The target is a DUF3828 domain-containing protein from the Telluria group of bacteria, and its sequence, possibly one domain of the full protein, is: MRYRLMLALCVASTAARAEPCSKPDAASLQNTWQAFRTASLQNQPEQIARFYRFPLKLLPPMDGAAPLQIERPVFLKNYAALFQKSPAGDEIGLLAALKQSGGKEYIPQTRFDEARCRYISPTRVGDYNFIYDKKTGWQIESLYYGSDIDIARSAGLDR
The binder is a minibinder of 86 residues, and its starting sequence is: MERFRFREGASPNALLRYLVRLVRRQGLDTEAFRRYKRRFLRERERLLDMSDEERRETIRRMREAIAEFIERERAEARRRRRRRGA

A model of the two together, with the target as the first chain:
């Protein structure tokens, strides 16, 4: 092994070196859920809004139906109509489902994608889809709601 | 007419909320439907004791069952309208 590589192999291309990703504590979704649940049961819309990413996507259950996006002011103004009431019946409304579960909601294991340095998202708990952000932690990006007309009416966007 | 399909990630509660609305609009809020709704709610409670894989599979089956119920009730409603219109 007496010859040197006369090639540019000694000049490693300074391709942007990937920083080692900082994996957040995996338990944070369970803690976030419990805090969100507690705030929701205390019925304090300004405190509850901190768990949401705006614009919030209200997802109809039908494939191909367009979601409705609402901003924070619309969310706060219409909180009672969106979350405290149920156009479909008492026991299956968003707030009623939280009360009925008794804190026993299924919390999926979070899965971290090492290659992309991010949590697999969205991750659903009940009706709520959570995403992770390094600055704000887990937040609700979207949730499953009734039909398109019910979503529009609940958001005060009557047609 | 397009085939009725639920959004892939739709929650069990959202499917049931849609179903309740549909059956009320169609005049199908029958005792059979109310029995189905109670059964659905009991199955939802059992998810807490399942492994992650069992929970995903159970949720998938519940979504399929709701879609099948909706299609069956829509077909039945169409048959009743045709008979009355004759």
Everything said here about structure and binding is a computer prediction; none of it was measured in an assay.

The first variant carried one substitution, L16->M, in the binder's first helix. One would expect it to bind the target about as tightly as the starting design, which therefore remained the incumbent, the best design so far. L16 rested against the target's I92, and M16 did the same. Both side chains are nonpolar and similar in size, which probably explains the near tie, although the binder's neighboring A14 lost its contact with the target's Y144.

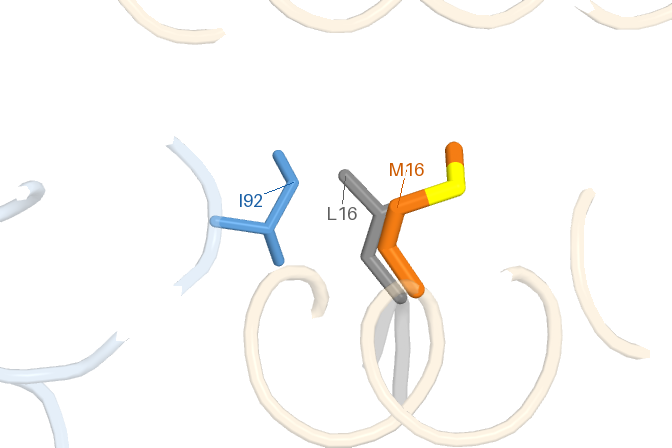
L16->M in the binder, with the target's I92; the old side chain is gray, the new one orange and the target's residue blue. In every panel, a dashed line is a polar contact in that particular model; the text follows the consensus of the predictions, so the two can differ.

The next variant paired K37->N in helix 2 with D52->W in helix 3. For this variant, the interface with the target was predicted to be far worse, and the incumbent stayed. K37 had paired its positive charge with the target's E91, while D52 had hydrogen-bonded to the target's Y106 and lain against it. With both changed, the model gave no reliable placement, so the new contacts cannot be read. Asparagine has no charge to offer E91, which may have contributed, but the two effects cannot be separated.

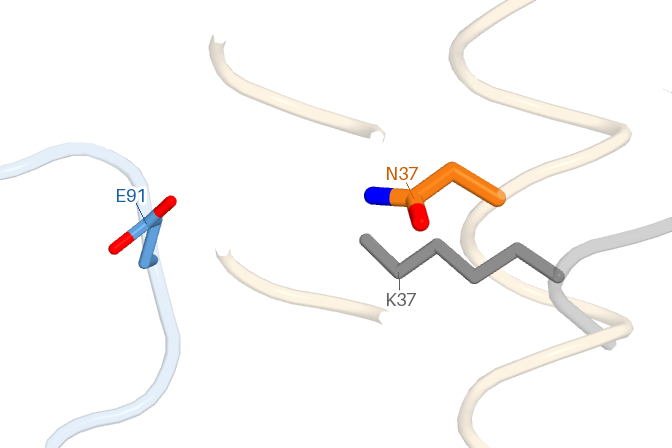
K37->N in the binder, with the target's E91.

Another variant combined R7->F, in the loop before helix 1, with R21->K in helix 1. Against the incumbent, it lost heavily on predicted affinity and was set aside. The side chain of R7 had hydrogen-bonded to the backbone of the target's P60 and A65 and rested on L59, while R21 had formed a salt bridge with the target's D150. No trustworthy pose came back for the pair. Phenylalanine cannot replace arginine's side-chain hydrogen bonds, a plausible part of the loss, though lysine at 21 was changed at the same time.

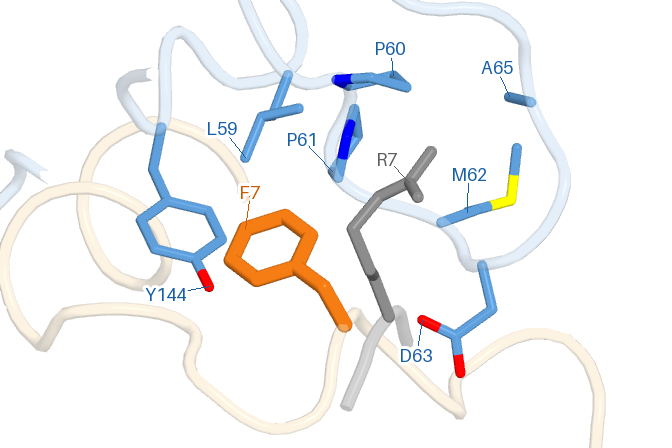
R7->F in the binder, with the target's L59, P60, P61, M62, D63, A65 and Y144.

Next came S11->A, in the same loop, together with R44->Y in helix 2. In silico, this pair should lower affinity for the target by a large margin, so the incumbent was unchanged. S11 had hydrogen-bonded to the target's D127 and touched Y144; R44 had only grazed E91 and Q100. The model could not place the variant dependably, so the contacts show neither which substitution mattered nor why.

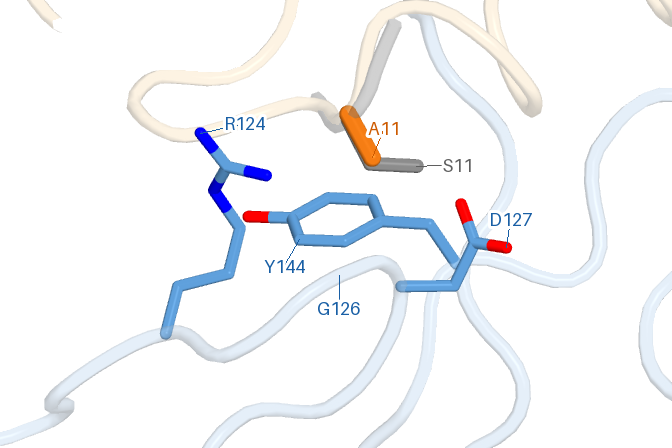
S11->A in the binder, with the target's R124, G126, D127 and Y144.

A different residue at the same loop position, S11->P, was then combined with R25->H in helix 1. In summary, for S11->P with R25->H and predicted binding to the target, the direction was upward, and this variant became the new incumbent. P11 gave up serine's hydrogen bond to D127 but lay against the target's R124, D127 and Y144. Its compact, nonpolar ring may suit this spot better than serine's small polar group. R25 had no steady contact with the target, and neither did H25. That makes P11 the likelier contributor, but no variant tested it alone.

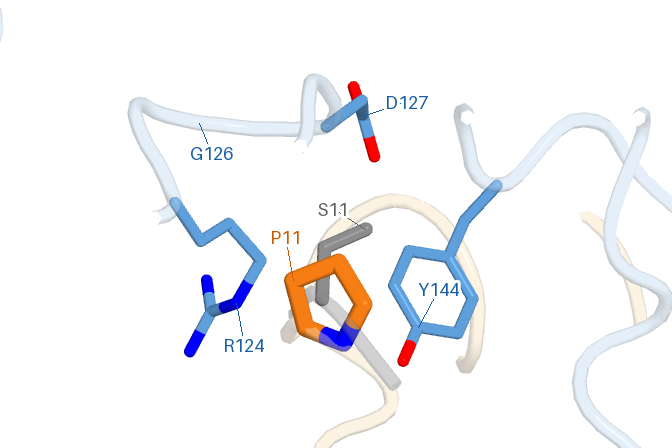
S11->P in the binder, with the target's R124, G126, D127 and Y144.

From this new incumbent, one variant took two leucines: R5->L in the loop and R21->L in helix 1. One would expect it to bind the target more weakly than the incumbent, which was kept. R5 had paired with the target's D63 through both its charge and its backbone; L5 kept only the backbone hydrogen bond. R21 had held D150 in a salt bridge, whereas L21 settled on P87, A88 and S147. Both substitutions removed a positive charge that faced an acidic target residue, a reasonable explanation for the loss.

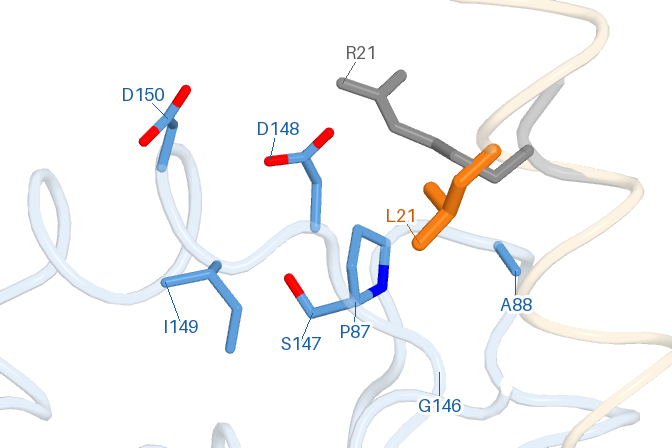
R21->L in the binder, with the target's P87, A88, G146, S147, D148, I149 and D150.

The following variant joined R24->Y in helix 1 to R55->D in helix 3. For this variant, the interface was predicted to be worse, and the incumbent stood. The side chain of R24 had hydrogen-bonded to the backbone of the target's P87; Y24 instead lay on P87 and A88. R55 had rested on the target's Y106, but D55 made no steady contact, and the neighboring D52 lost its hydrogen bond to Y106. The shorter aspartate probably gave Y106 less to lean on, though the share due to Y24 is unknown.

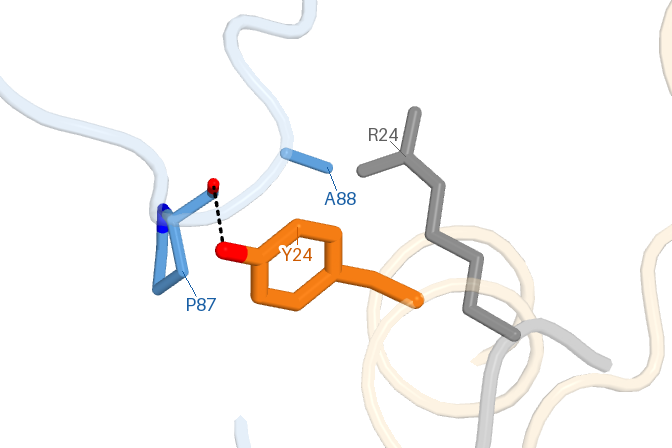
R24->Y in the binder, with the target's P87 and A88.

Position 7 came up again as R7->W, alongside L48->Y in helix 2. Against the incumbent, this variant lost on predicted affinity by a wide margin and was not carried forward. R7 had still been hydrogen-bonding through its side chain to the backbone of P60 and A65, and it also touched Y144. L48 had only brushed K104 and Y106. The modelled complex was too uncertain to show any replacement contacts. Tryptophan's bulky, mostly nonpolar ring was probably a poor substitute for arginine here, but L48->Y leaves some doubt.

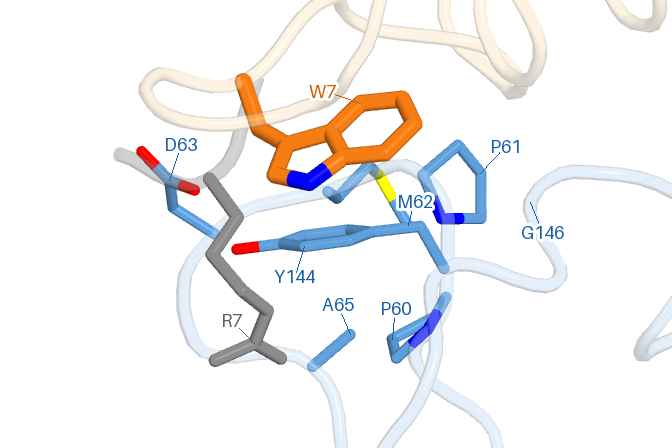
R7->W in the binder, with the target's P60, P61, M62, D63, A65, Y144 and G146.

A single substitution followed, I59->E in helix 3. In silico, it should raise affinity for the target, and the variant became the incumbent. I59 had made no steady contact with the target. E59 formed a salt bridge with the target's R124, the same residue that P11 touches from the loop. Opposite charges attract, which is the simplest reading of the gain, and because nothing else was changed, the improvement belongs to this substitution.

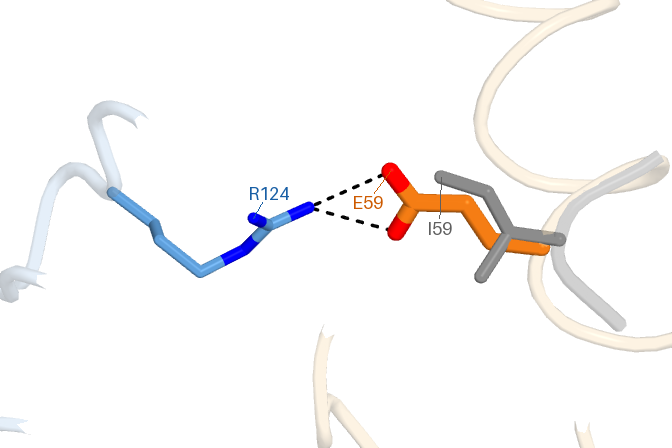
I59->E in the binder, with the target's R124.

The next pair was M50->L, in the loop between helices 2 and 3, and R60->A in helix 3. In summary, for M50->L with R60->A and predicted binding to the target, the direction was again upward, and the variant was carried forward as the incumbent. Neither position had a steady contact with the target before or after. The only change recorded at the interface was a loss: D52 no longer lay against Y106. The contacts therefore don't explain the gain, and it can't be divided between the two substitutions.

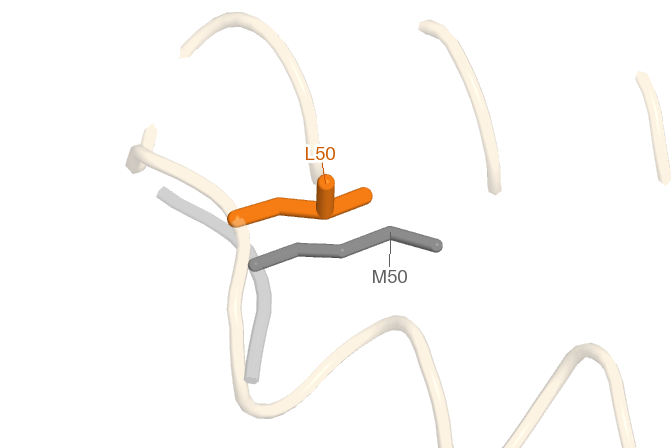
M50->L in the binder, at a site with no target residue close enough to be drawn.

Then A10->I, in the loop, was paired with R21->F in helix 1. One would expect this variant to bind the target more weakly than the incumbent, which stayed in place. I10 touched the target's P61 and Y144, just as A10 had. F21, however, lost the salt bridge with D150 and rested on S147 instead. R7 and F6 gained some contacts, while R17 lost its hydrogen bond to the backbone of I92. An uncharged ring cannot answer D150's negative charge, which may account for some of the loss.

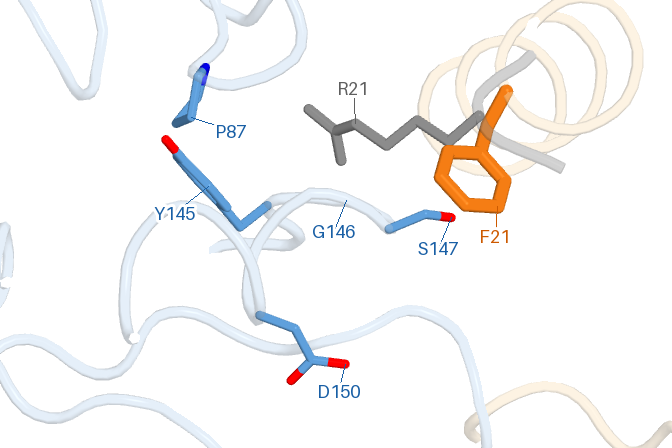
R21->F in the binder, with the target's P87, Y145, G146, S147 and D150.

Two acids came next: R5->E in the loop and N13->E at the start of helix 1. For this variant, the interface was predicted to be much worse, and the incumbent was retained. E5 kept the backbone hydrogen bond with the target's D63 but placed a negative charge near that residue's own. N13 had rested on I92, whereas E13 only grazed the acidic D127. Repulsion between like charges is a likely cause, though the two positions were not tested separately.

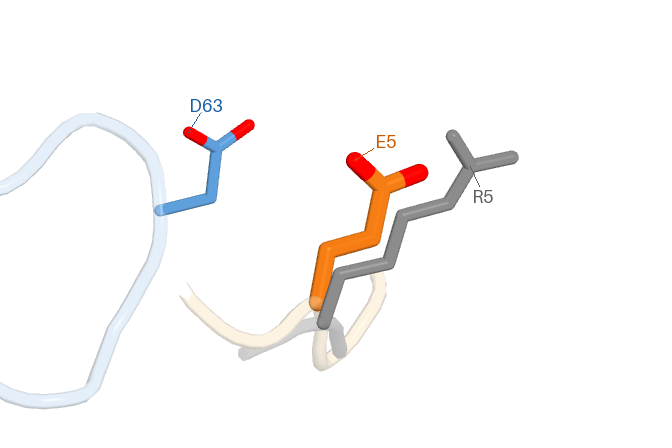
R5->E in the binder, with the target's D63.

Two loop substitutions, F4->A and E8->K, made up the following variant. Against the incumbent, it lost badly on predicted affinity and went no further. F4 had covered the target's M62, which A4 scarcely reached. Position 8 only skimmed Y144 with either residue. Nearby, G9 lost its backbone hydrogen bond to Y144, and P11 lost its contact with R124. Alanine is too small to replace phenylalanine's nonpolar surface, a probable factor, but E8->K was present as well.

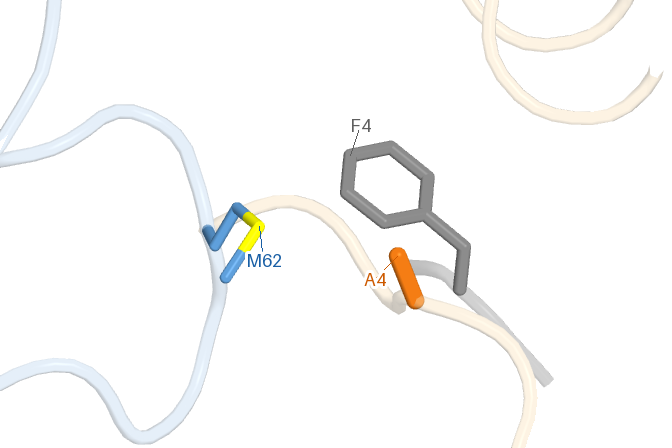
F4->A in the binder, with the target's M62.

G9->K, in the loop, was tested alone. In silico, it should lower affinity for the target, so the incumbent remained. G9 had made a hydrogen bond from its backbone to the target's Y144. K9 lost that bond and only lightly touched R124 and Y144. Glycine has no side chain, so lysine's added bulk probably disturbed a close backbone approach.

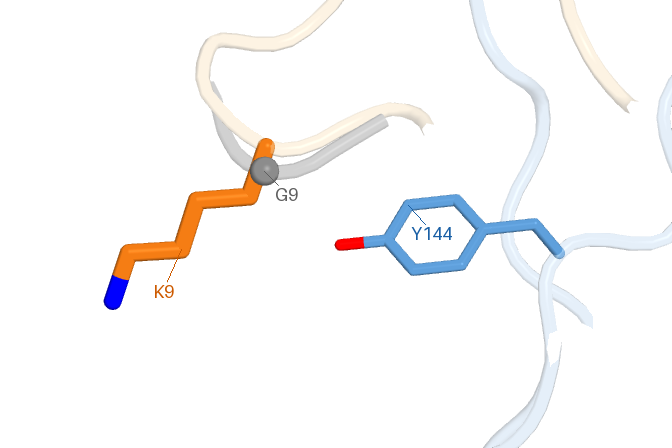
G9->K in the binder, with the target's Y144.

Position 11 then changed as P11->Y, together with R21->L. In summary, for this pair and predicted binding to the target, the direction was steeply downward, and the incumbent held. Y11 still touched R124 and D127 and reached G126, but it no longer met Y144. L21 touched P87, A88, S147, D148 and I151, yet the salt bridge with D150 was gone. More contacts did not mean a better prediction. The lost charge pairing may have mattered, but the larger residue at 11 could have contributed too.

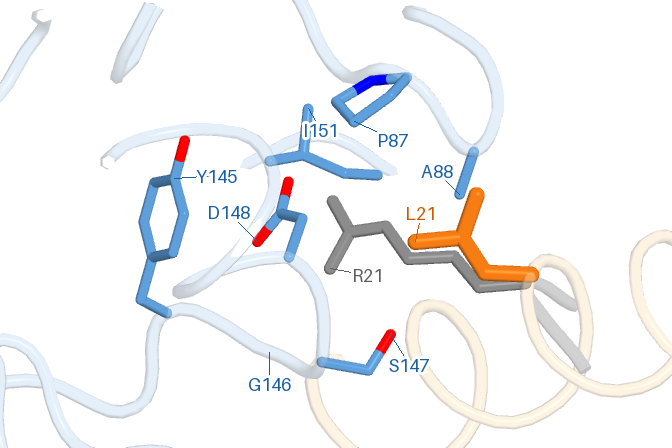
R21->L in the binder, with the target's P87, A88, Y145, G146, S147, D148 and I151.

Another variant placed glutamine in the loop, P11->Q, and phenylalanine in helix 1, Y18->F. One would expect it to bind the target far more weakly than the incumbent, which was kept. P11 had rested on R124, D127 and Y144, and Y18 on P61, M62 and S147. The model offered no dependable arrangement for the variant. Glutamine lacks proline's compact nonpolar ring, a possible reason, but the contacts cannot separate its effect from that of F18.

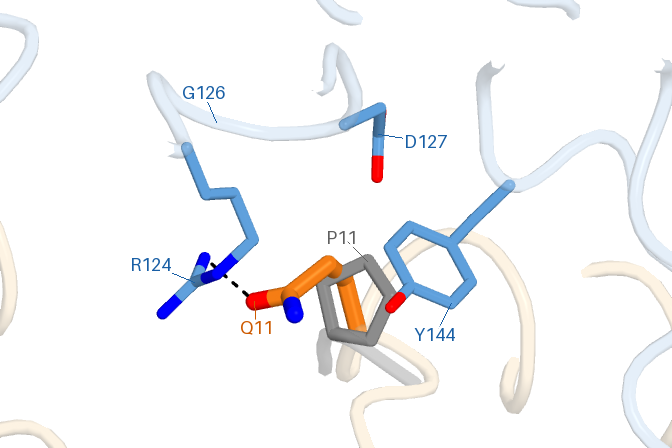
P11->Q in the binder, with the target's R124, G126, D127 and Y144.

A10->Q was a single loop substitution. For this variant, the interface with the target was predicted to be worse, and the incumbent stayed. Q10 kept A10's contacts with P61 and Y144, and its side chain added a hydrogen bond to the backbone of P60. Elsewhere, R21 lost its salt bridge with D150 and moved onto S147. The larger side chain may have shifted the fit, costing more than the new hydrogen bond returned.

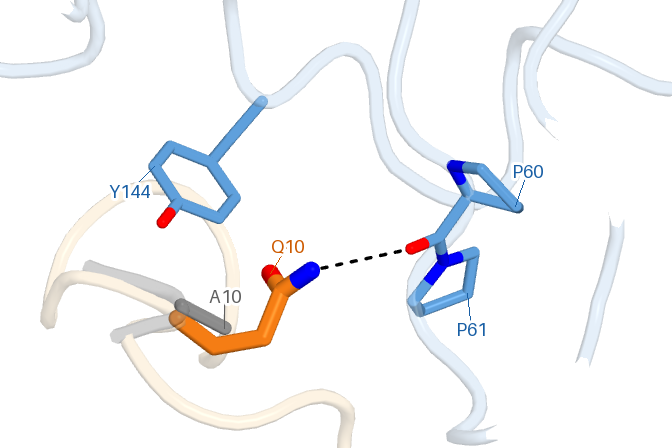
A10->Q in the binder, with the target's P60, P61 and Y144.

One more variant combined Y18->M and R21->K, both in helix 1. Against the incumbent, it lost on predicted affinity and was not adopted. M18 touched the same P61, M62 and S147 as Y18, and K21 kept both the contact and the salt bridge with D150. K37 even gained a salt bridge with E91, while N13 lost its contact with I92. These contacts offer no clear reason for the decline.

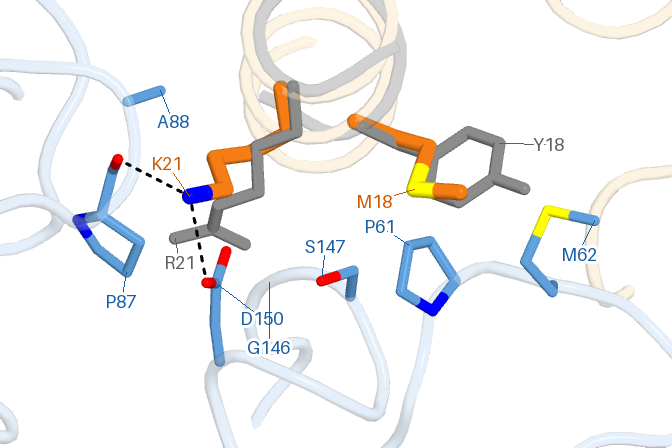
Y18->M and R21->K in the binder, with the target's P61, M62, P87, A88, G146, S147 and D150.

That left the variant with M50->L and R60->A as the best overall, also carrying S11->P, R25->H and I59->E. It was predicted to bind far better than the starting design, and its modelled interface was a confident one. Its sequence is: MERFRFREGAPPNALLRYLVRLVRHQGLDTEAFRRYKRRFLRERERLLDLSDEERRETEARMREAIAEFIERERAEARRRRRRRGA

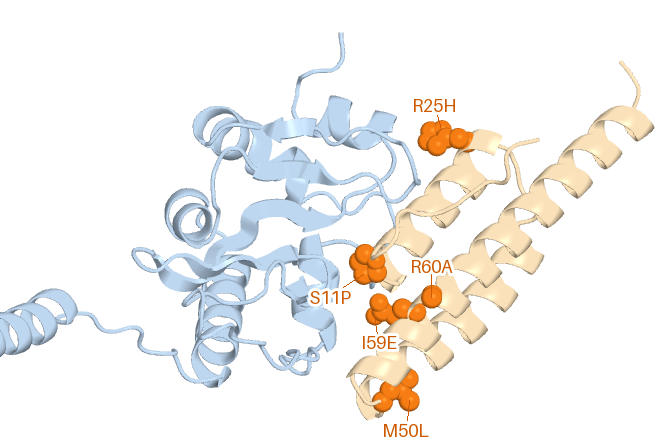
The whole final complex, with the target in pale blue, the binder in pale orange and the side chains that differ from the start shown as orange spheres.

The predictions favor a binder that meets this target with a closely fitted loop and a charged first helix, backed by a few contacts from helix 3. In the loop, F4 supplies nonpolar surface for M62, and R5 sits beside D63, where a positive charge looks safer than a neutral or negative one. R7 reaches the backbone of P60 and A65, and both aromatic replacements fared much worse, though each had a partner. Position 9 favors glycine, since lysine alone weakened the prediction. Position 10 favors a small residue: glutamine alone did worse, as did isoleucine in a pair. At position 11, proline appeared in the improved pair, while variants with alanine, tyrosine or glutamine fell far behind; none of these was tested alone.

Along helix 1, position 16 needs a nonpolar side chain against I92, and leucine and methionine served about equally. Arginine at 21 is the cautious choice opposite D150. Leucine and phenylalanine gave up the salt bridge, and even lysine, which kept it in one modelled pair, came with a weaker prediction. In helix 3, glutamate at 59 has the clearest support, because it gained a partner in R124 as a lone substitution. D52 and R55 are best left to engage Y106, although the evidence there comes only from pairs.

The main things to avoid are acids beside D63, the loss of positive charge near D150, and bulk where the loop runs close to Y144. Counting contacts is not enough: some variants gained several and were still predicted to bind worse, while the gain with M50->L and R60->A came without any new contact to explain it.